Minibinder design against an Anaeroplasma sigma 54 modulation/S30EA-like ribosomal protein

The target is the sigma 54 modulation/S30EA-like ribosomal protein from Anaeroplasma.

Target sequence: MADFITSENAKSLELQTHYYKATYEQLKEEYMHILNKEHYKIVSENDDYCEVYAEAPHMEVIAKITQLDPANPETSIDFEVHADFVVGAAKRATAFIKDVLEKLEEKFEFKGVSLHK

Starting binder sequence: EEELERLERELEELDEEAFLAFFKRVKKQVQQPNASPLTIKIFFAVSRVSMRRTRRKRRKKRKRKKKKRQ

All structures and binding outcomes here are computed predictions, with no measurements behind them.

Design 1 makes F23E and F44K in the starting binder, the initial template (the best design so far). Computationally, it binds unfavorably compared with the template. Binder F23 rests against target D48 and Y49, whereas E23 keeps only Y49. K44 adds a salt bridge to target E8 and a hydrogen bond to target Y19. Trading a ring for a carboxylate beside the acidic D48 may cost more than these bonds return.

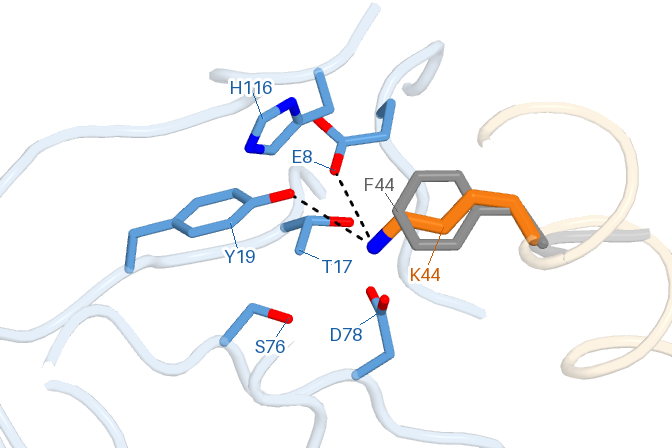
F44K near target E8 and Y19, with the old side chain gray, the new one orange and target residues blue. The close-ups each come from a single predicted structure, whose polar contacts are dashed; the discussion ignores those that don't recur across predictions.

In design 2, F19R and Q31M render the binder less potent in predicted binding. Binder F19 lies against target Y49, which R19 hardly reaches. M31 keeps the contact with target P70 and adds Q67. Lost aromatic packing at position 19 is a plausible cause, although the substitutions are not tested separately.

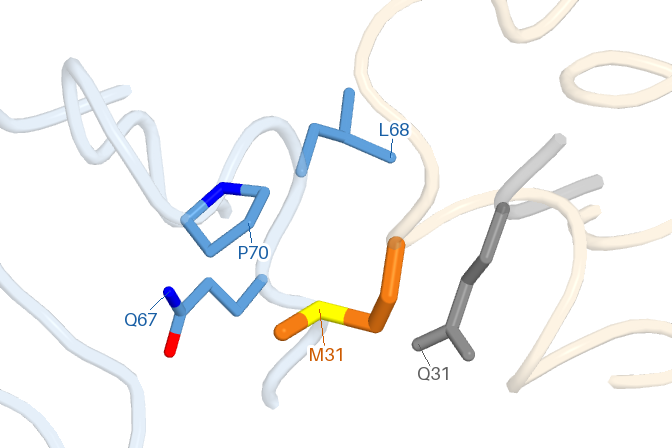
Q31M with target Q67, L68 and P70.

Design 3 carries L20Q and R52S, and their predicted effect on binding is neutral. Q20 only grazes target D48 and Y49, where leucine packs, and S52 gives up a marginal contact with target E80. Neither original side chain appears essential, and the template stays unchanged.

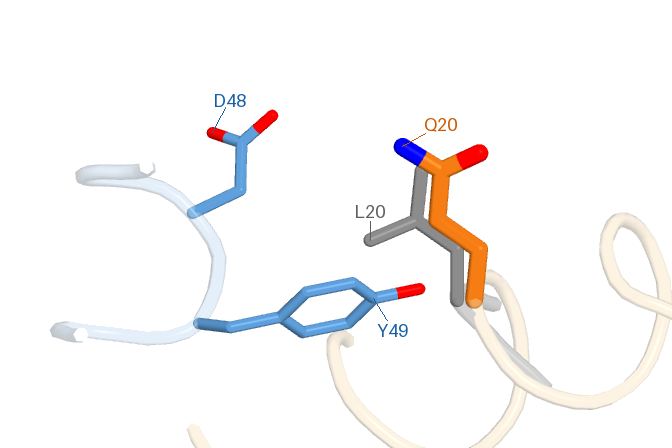
L20Q beside target D48 and Y49.

Design 4, with Q31T and R58Y, is computed to bind comparably to the template and is not kept. T31 touches target P70 as glutamine does. Y58 loses the salt bridge to target E55, but still covers target V43 and Y53 and hydrogen bonds to S44, which may be an even exchange.

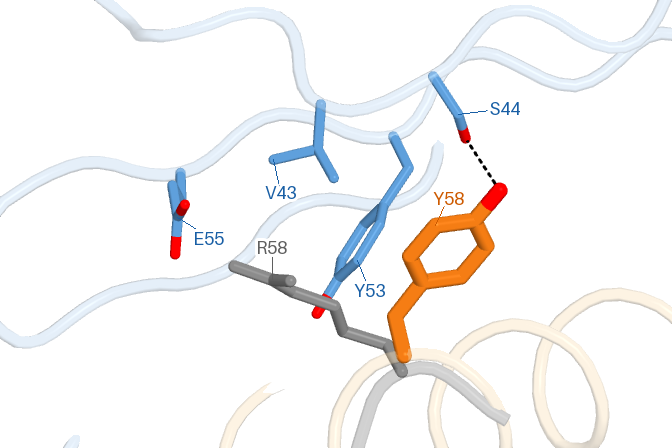
R58Y with target V43, S44, Y53 and E55.

In design 5, R55Y and R62K render the binder more potent in modelled binding. Binder R55 pairs with target E60 and hydrogen bonds to H82, while Y55 lies against target I62 and H82. K62 keeps a salt bridge to target E60 but drops the one to E55, and binder R59 now also pairs with E60. A ring may suit this partly nonpolar patch while its neighbors balance the charge, but neither substitution can be credited alone. This design becomes the template.

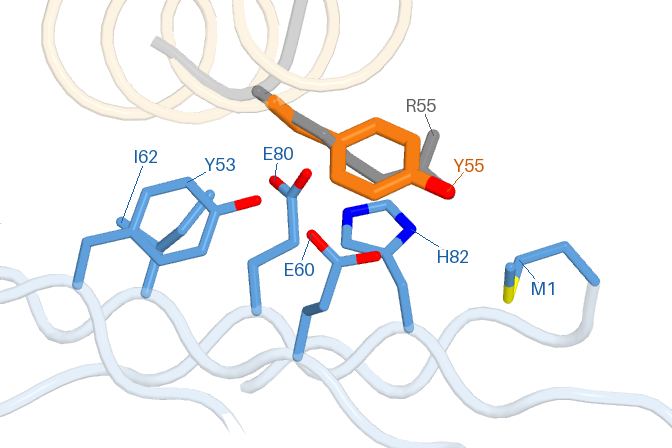
R55Y with target E60, I62 and H82.

Design 6 combines F43L, S50V and R59Y, and the computed effect on binding is strongly negative. Binder S50 hydrogen bonds to target E51 and K64; valine touches target Y49 and E51 but has no hydroxyl to offer. L43 keeps target T66 and loses L68, and Y59 gives up the salt bridge to target E60. Any of these losses could contribute.

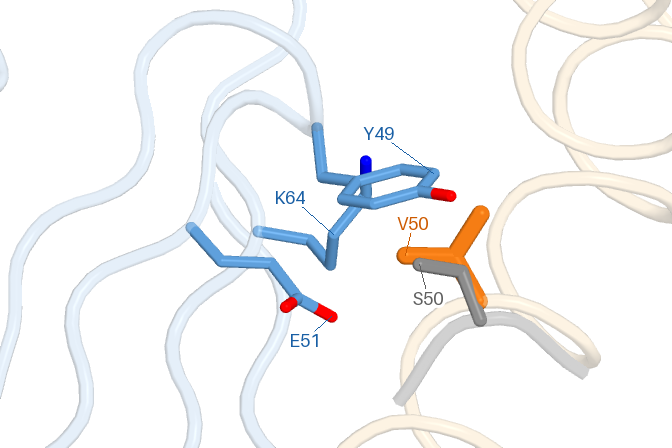
S50V among target Y49, E51 and K64.

Design 7, carrying I40N, S50I and R52K, is predicted to bind far less favorably than the template. The binder cannot be placed reliably, so its new contacts are unknown. In the template, I40 touches target H116 and R52 only brushes target E80. Removal of the S50 hydroxyl, shared with design 6, is one suspect.

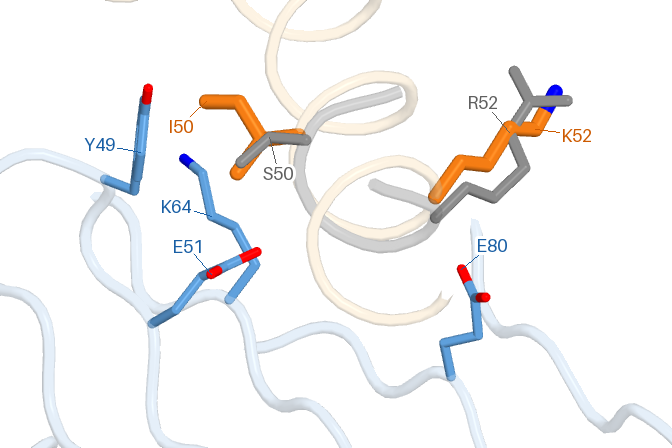
S50I and R52K with target Y49, E51, K64 and E80.

In design 8, F19R, S50I and M51W render the binder much less potent in predicted binding. R19 again largely leaves target Y49, and I50 exchanges the serine's hydrogen bonds for contact with that tyrosine. W51 spreads onto target D78 and F79 but lacks the backbone hydrogen bond between binder M51 and target E51. Broader packing apparently does not make up for these losses.

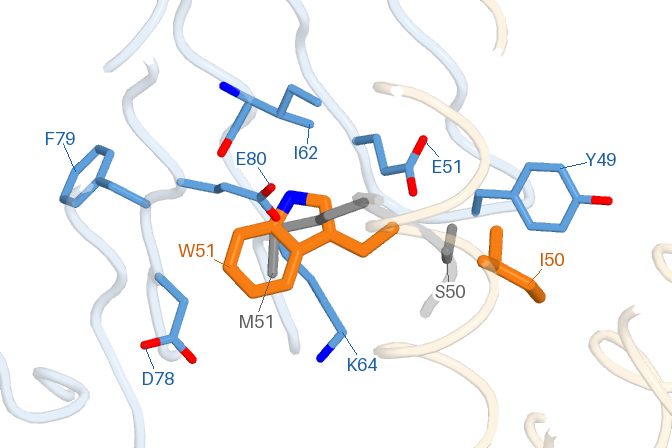
M51W and S50I with target Y49, E51, I62, K64 and E80.

Design 9 pairs S50L with Y55S, and the modelled effect on binding is strongly negative. No dependable arrangement of the complex emerges. The substitutions remove both the hydroxyl that bonds to target E51 and K64 and the ring that covers target I62 and H82, which may leave the binder's third helix poorly anchored.

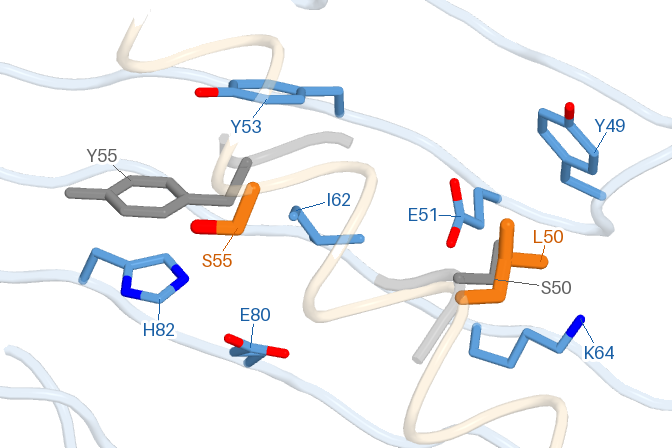
Y55S and S50L with target E51, I62, K64 and H82.

Design 10 carries M51L, Y55R and R58Y. Computationally, it binds unfavorably compared with the template. L51 stays on target I62 and K64 but loses E80 and the backbone hydrogen bond with E51. R55 trades target I62 for a salt bridge to D3, and Y58 lacks the bridge to target E55. Branched leucine may fit less well than flexible methionine, though the other substitutions could also contribute.

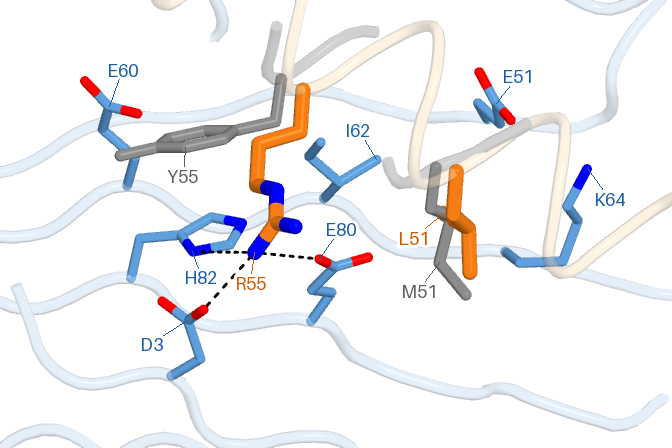
Y55R and M51L with target D3, E51, I62, K64 and H82.

In design 11, F23Y and Y55R render the binder neither more nor less potent in computed binding. Y23 stays against target Y49 and adds hydrogen bonds to its backbone and to target K64. R55 retains target I62 and H82 and pairs with E60. Either both substitutions matter little or their effects cancel. Design 5 remains the template.

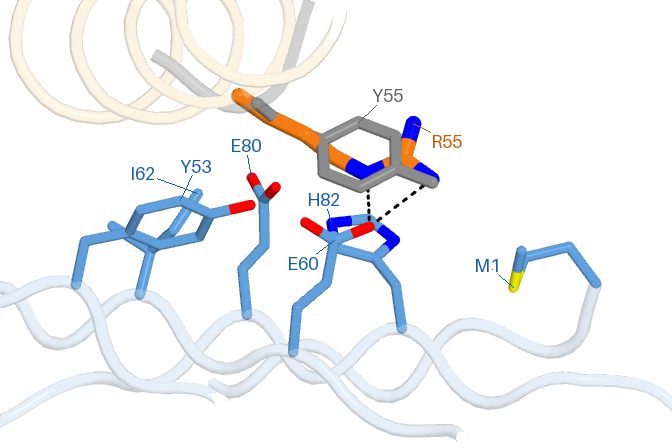
Y55R with target E60, I62 and H82.

Design 12 makes E16R, F19I and R48W, and the predicted effect on binding is strongly negative. R16 touches target Y49 without the glutamate's hydrogen bond, and I19 makes no lasting contact where phenylalanine meets that ring. W48 picks up target I5. The result suggests that the hold on Y49 matters, and that hydrophobicity alone at position 19 may not preserve it.

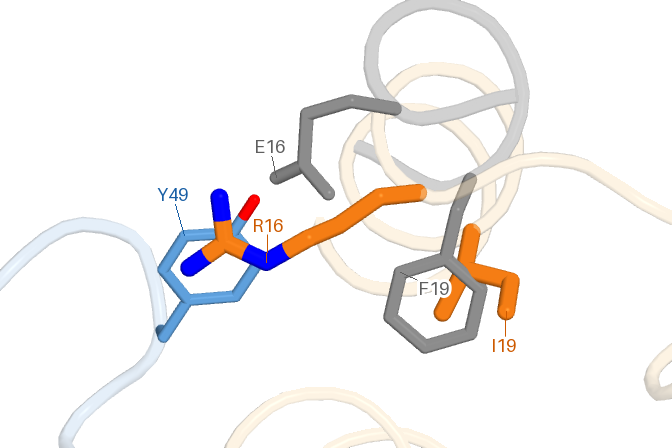
E16R and F19I beside target Y49.

Design 13, with F43L, F44W and R58F, is modelled to bind comparably to the template and is set aside. L43 draws back from target T66 and L68, while the larger W44 reaches T66 and hydrogen bonds to the backbone of target H116, possibly compensating. F58 keeps target V43 and Y53, again suggesting that the arginine's salt bridge is dispensable.

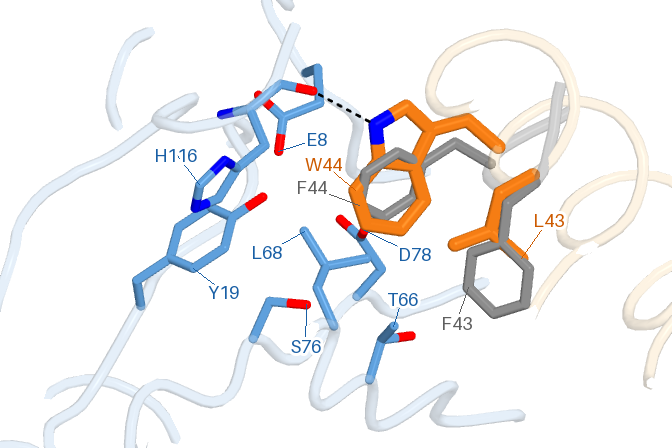
F44W and F43L with target E8, T66, L68 and H116.

In design 14, E16K, F19W and K27R render the binder much less potent in predicted binding. K16 loses the hydrogen bond to target Y49, although W19 still contacts that ring and R27 gains bonds to the backbone of target D47 and D48. Binder K24 also leaves D48, and binder S50 loses target K64. Charge reversal at position 16 is a possible cause, but here, as in design 12, position 19 changes too.

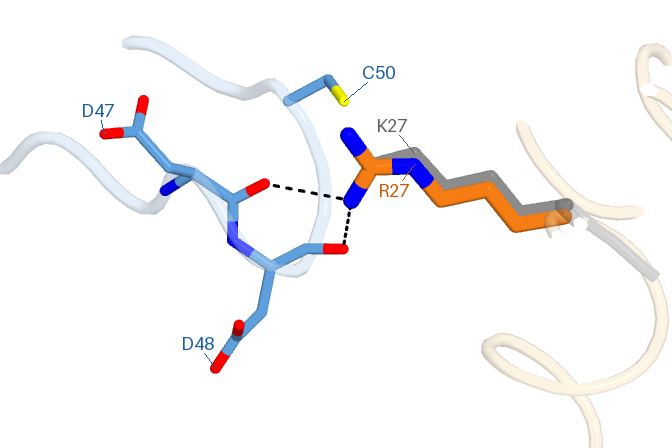
K27R with target D47, D48 and C50.

Design 15 carries S47Y and T54R, and their computed effect on binding is strongly negative. The binder's placement is too uncertain to assign contacts. In the template, S47 sits against target K64, and T54 hydrogen bonds to target E51 and touches Y53. Much larger side chains may not fit where the helix approaches these strands.

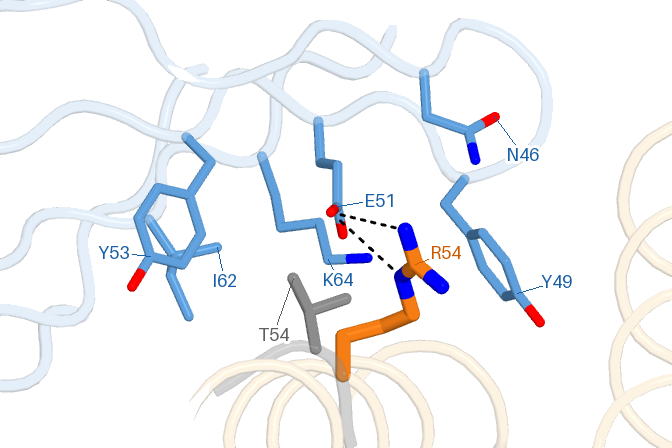
T54R with target Y49, E51, Y53 and K64.

Design 16, carrying R48Q and R52G, is predicted to bind favorably compared with the template and replaces it. Both arginines only skim target E80, as do their replacements, with Q48 also brushing target I5, T6 and S7. These faint contacts do not explain the gain.

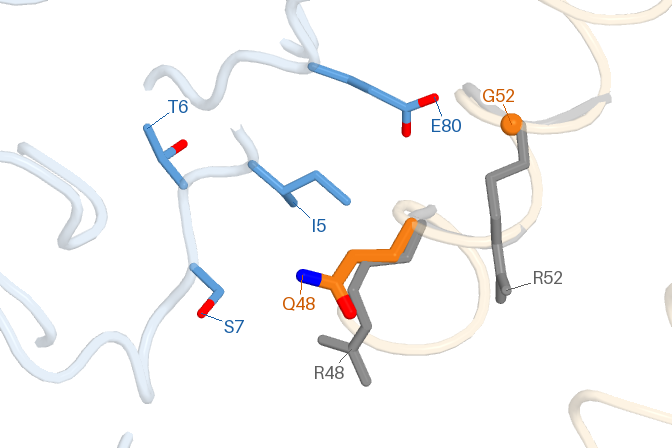
R48Q and R52G with target I5, T6, S7 and E80.

In design 17, S47G and R58M leave the binder's modelled potency about the same, and the template is unchanged. G47 has little of the serine's contact with target K64, and M58 keeps target Y53 but loses V43 and E55. Elsewhere, binder I40 gains target L68 and binder F44 gains target T66 and H116, which may offset those losses.

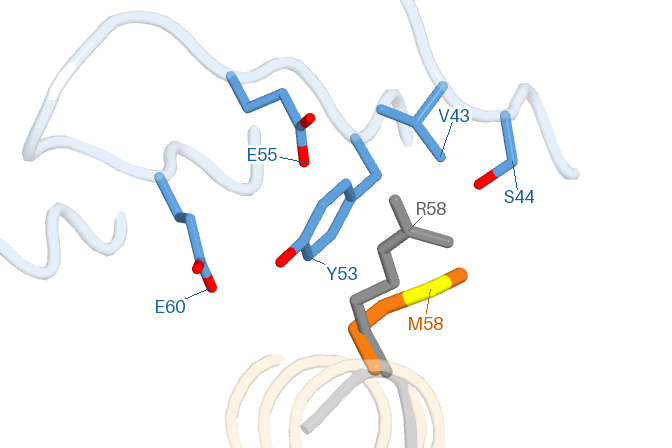
R58M with target V43, Y53 and E55.

Design 18 combines K27Q, F43Y and S47G, and the predicted effect on binding is positive. Q27 gives up the lysine's hydrogen bond to the backbone of target D47, Y43 covers target T66 and L68 as phenylalanine does, and G47 only grazes target E51 and K64. The new contacts lie elsewhere: binder E16 packs against target Y49, binder K24 bonds to the backbone of target D48, and binder I40 reaches target L68. The helices may settle a little differently, though no single substitution is shown to be responsible. All three carry forward into the template.

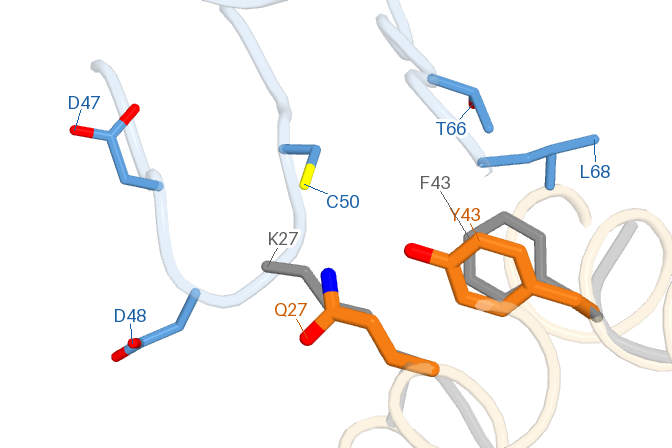
F43Y and K27Q with target D47, C50, T66 and L68.

Design 19 carries F23Y, P37E and K68R. Computationally, it binds comparably to the template and is not kept. Y23 again adds hydrogen bonds to target K64 and the Y49 backbone, and E37 bonds to target H116 where proline has no stable contact. Binder position 68 stays off the interface. The new bonds may only repay the cost of taking polar groups out of water.

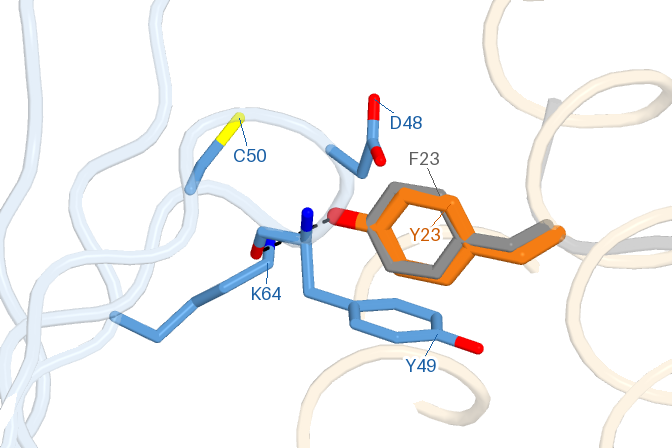
F23Y with target D48, Y49, C50 and K64.

The best design overall is design 18, which carries K27Q, F43Y, S47G, R48Q, R52G, R55Y and R62K. It is predicted to bind far better than the starting binder, and its interface is modelled with confidence.

Final binder sequence: EEELERLERELEELDEEAFLAFFKRVQKQVQQPNASPLTIKIYFAVGQVSMGRTYRKRRKKKKRKKKKRQ

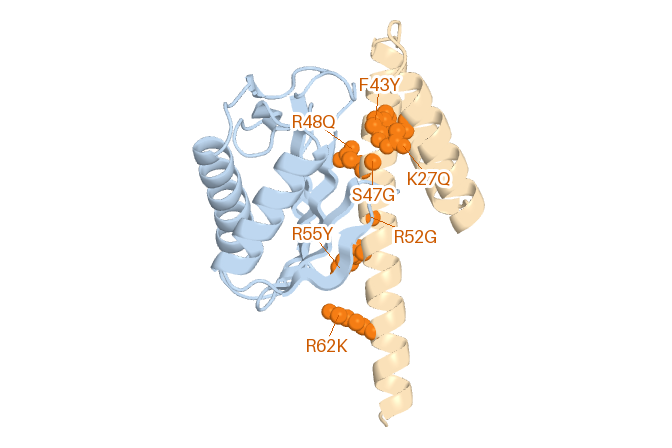
The final complex, with the target pale blue, the binder pale orange and side chains that differ from the start as orange spheres.

The predictions favor a binder whose second helix surrounds target Y49, with glutamate at position 16 to hydrogen bond, phenylalanine at 19 and an aromatic ring at 23. On the third helix, they favor S50 and T54 as small hydrogen-bonding partners for target E51, M51 lying across target I62, K64 and E80, and a small residue at 47. Binder I40 and aromatic residues at 43 and 44 cover the patch formed by target T66, L68 and H116.

Further along, the favored arrangement has binder Y55 on target I62 and H82, with basic residues at 59 and 62 facing the acidic patch of target E55 and E60. Arginine at 55 is tolerated in one combination, and position 58 accepts several large side chains that reach target Y53. Glutamine at 48 and glycine at 52 are together preferred to arginines.

The predictions disfavor designs with a hydrophobic residue at binder position 50, bulky residues at 47 and 54, a positive charge at 16, an acid at 23, or replacements for F19 or M51. Every design changes several residues at once, so these preferences are inferred from combinations.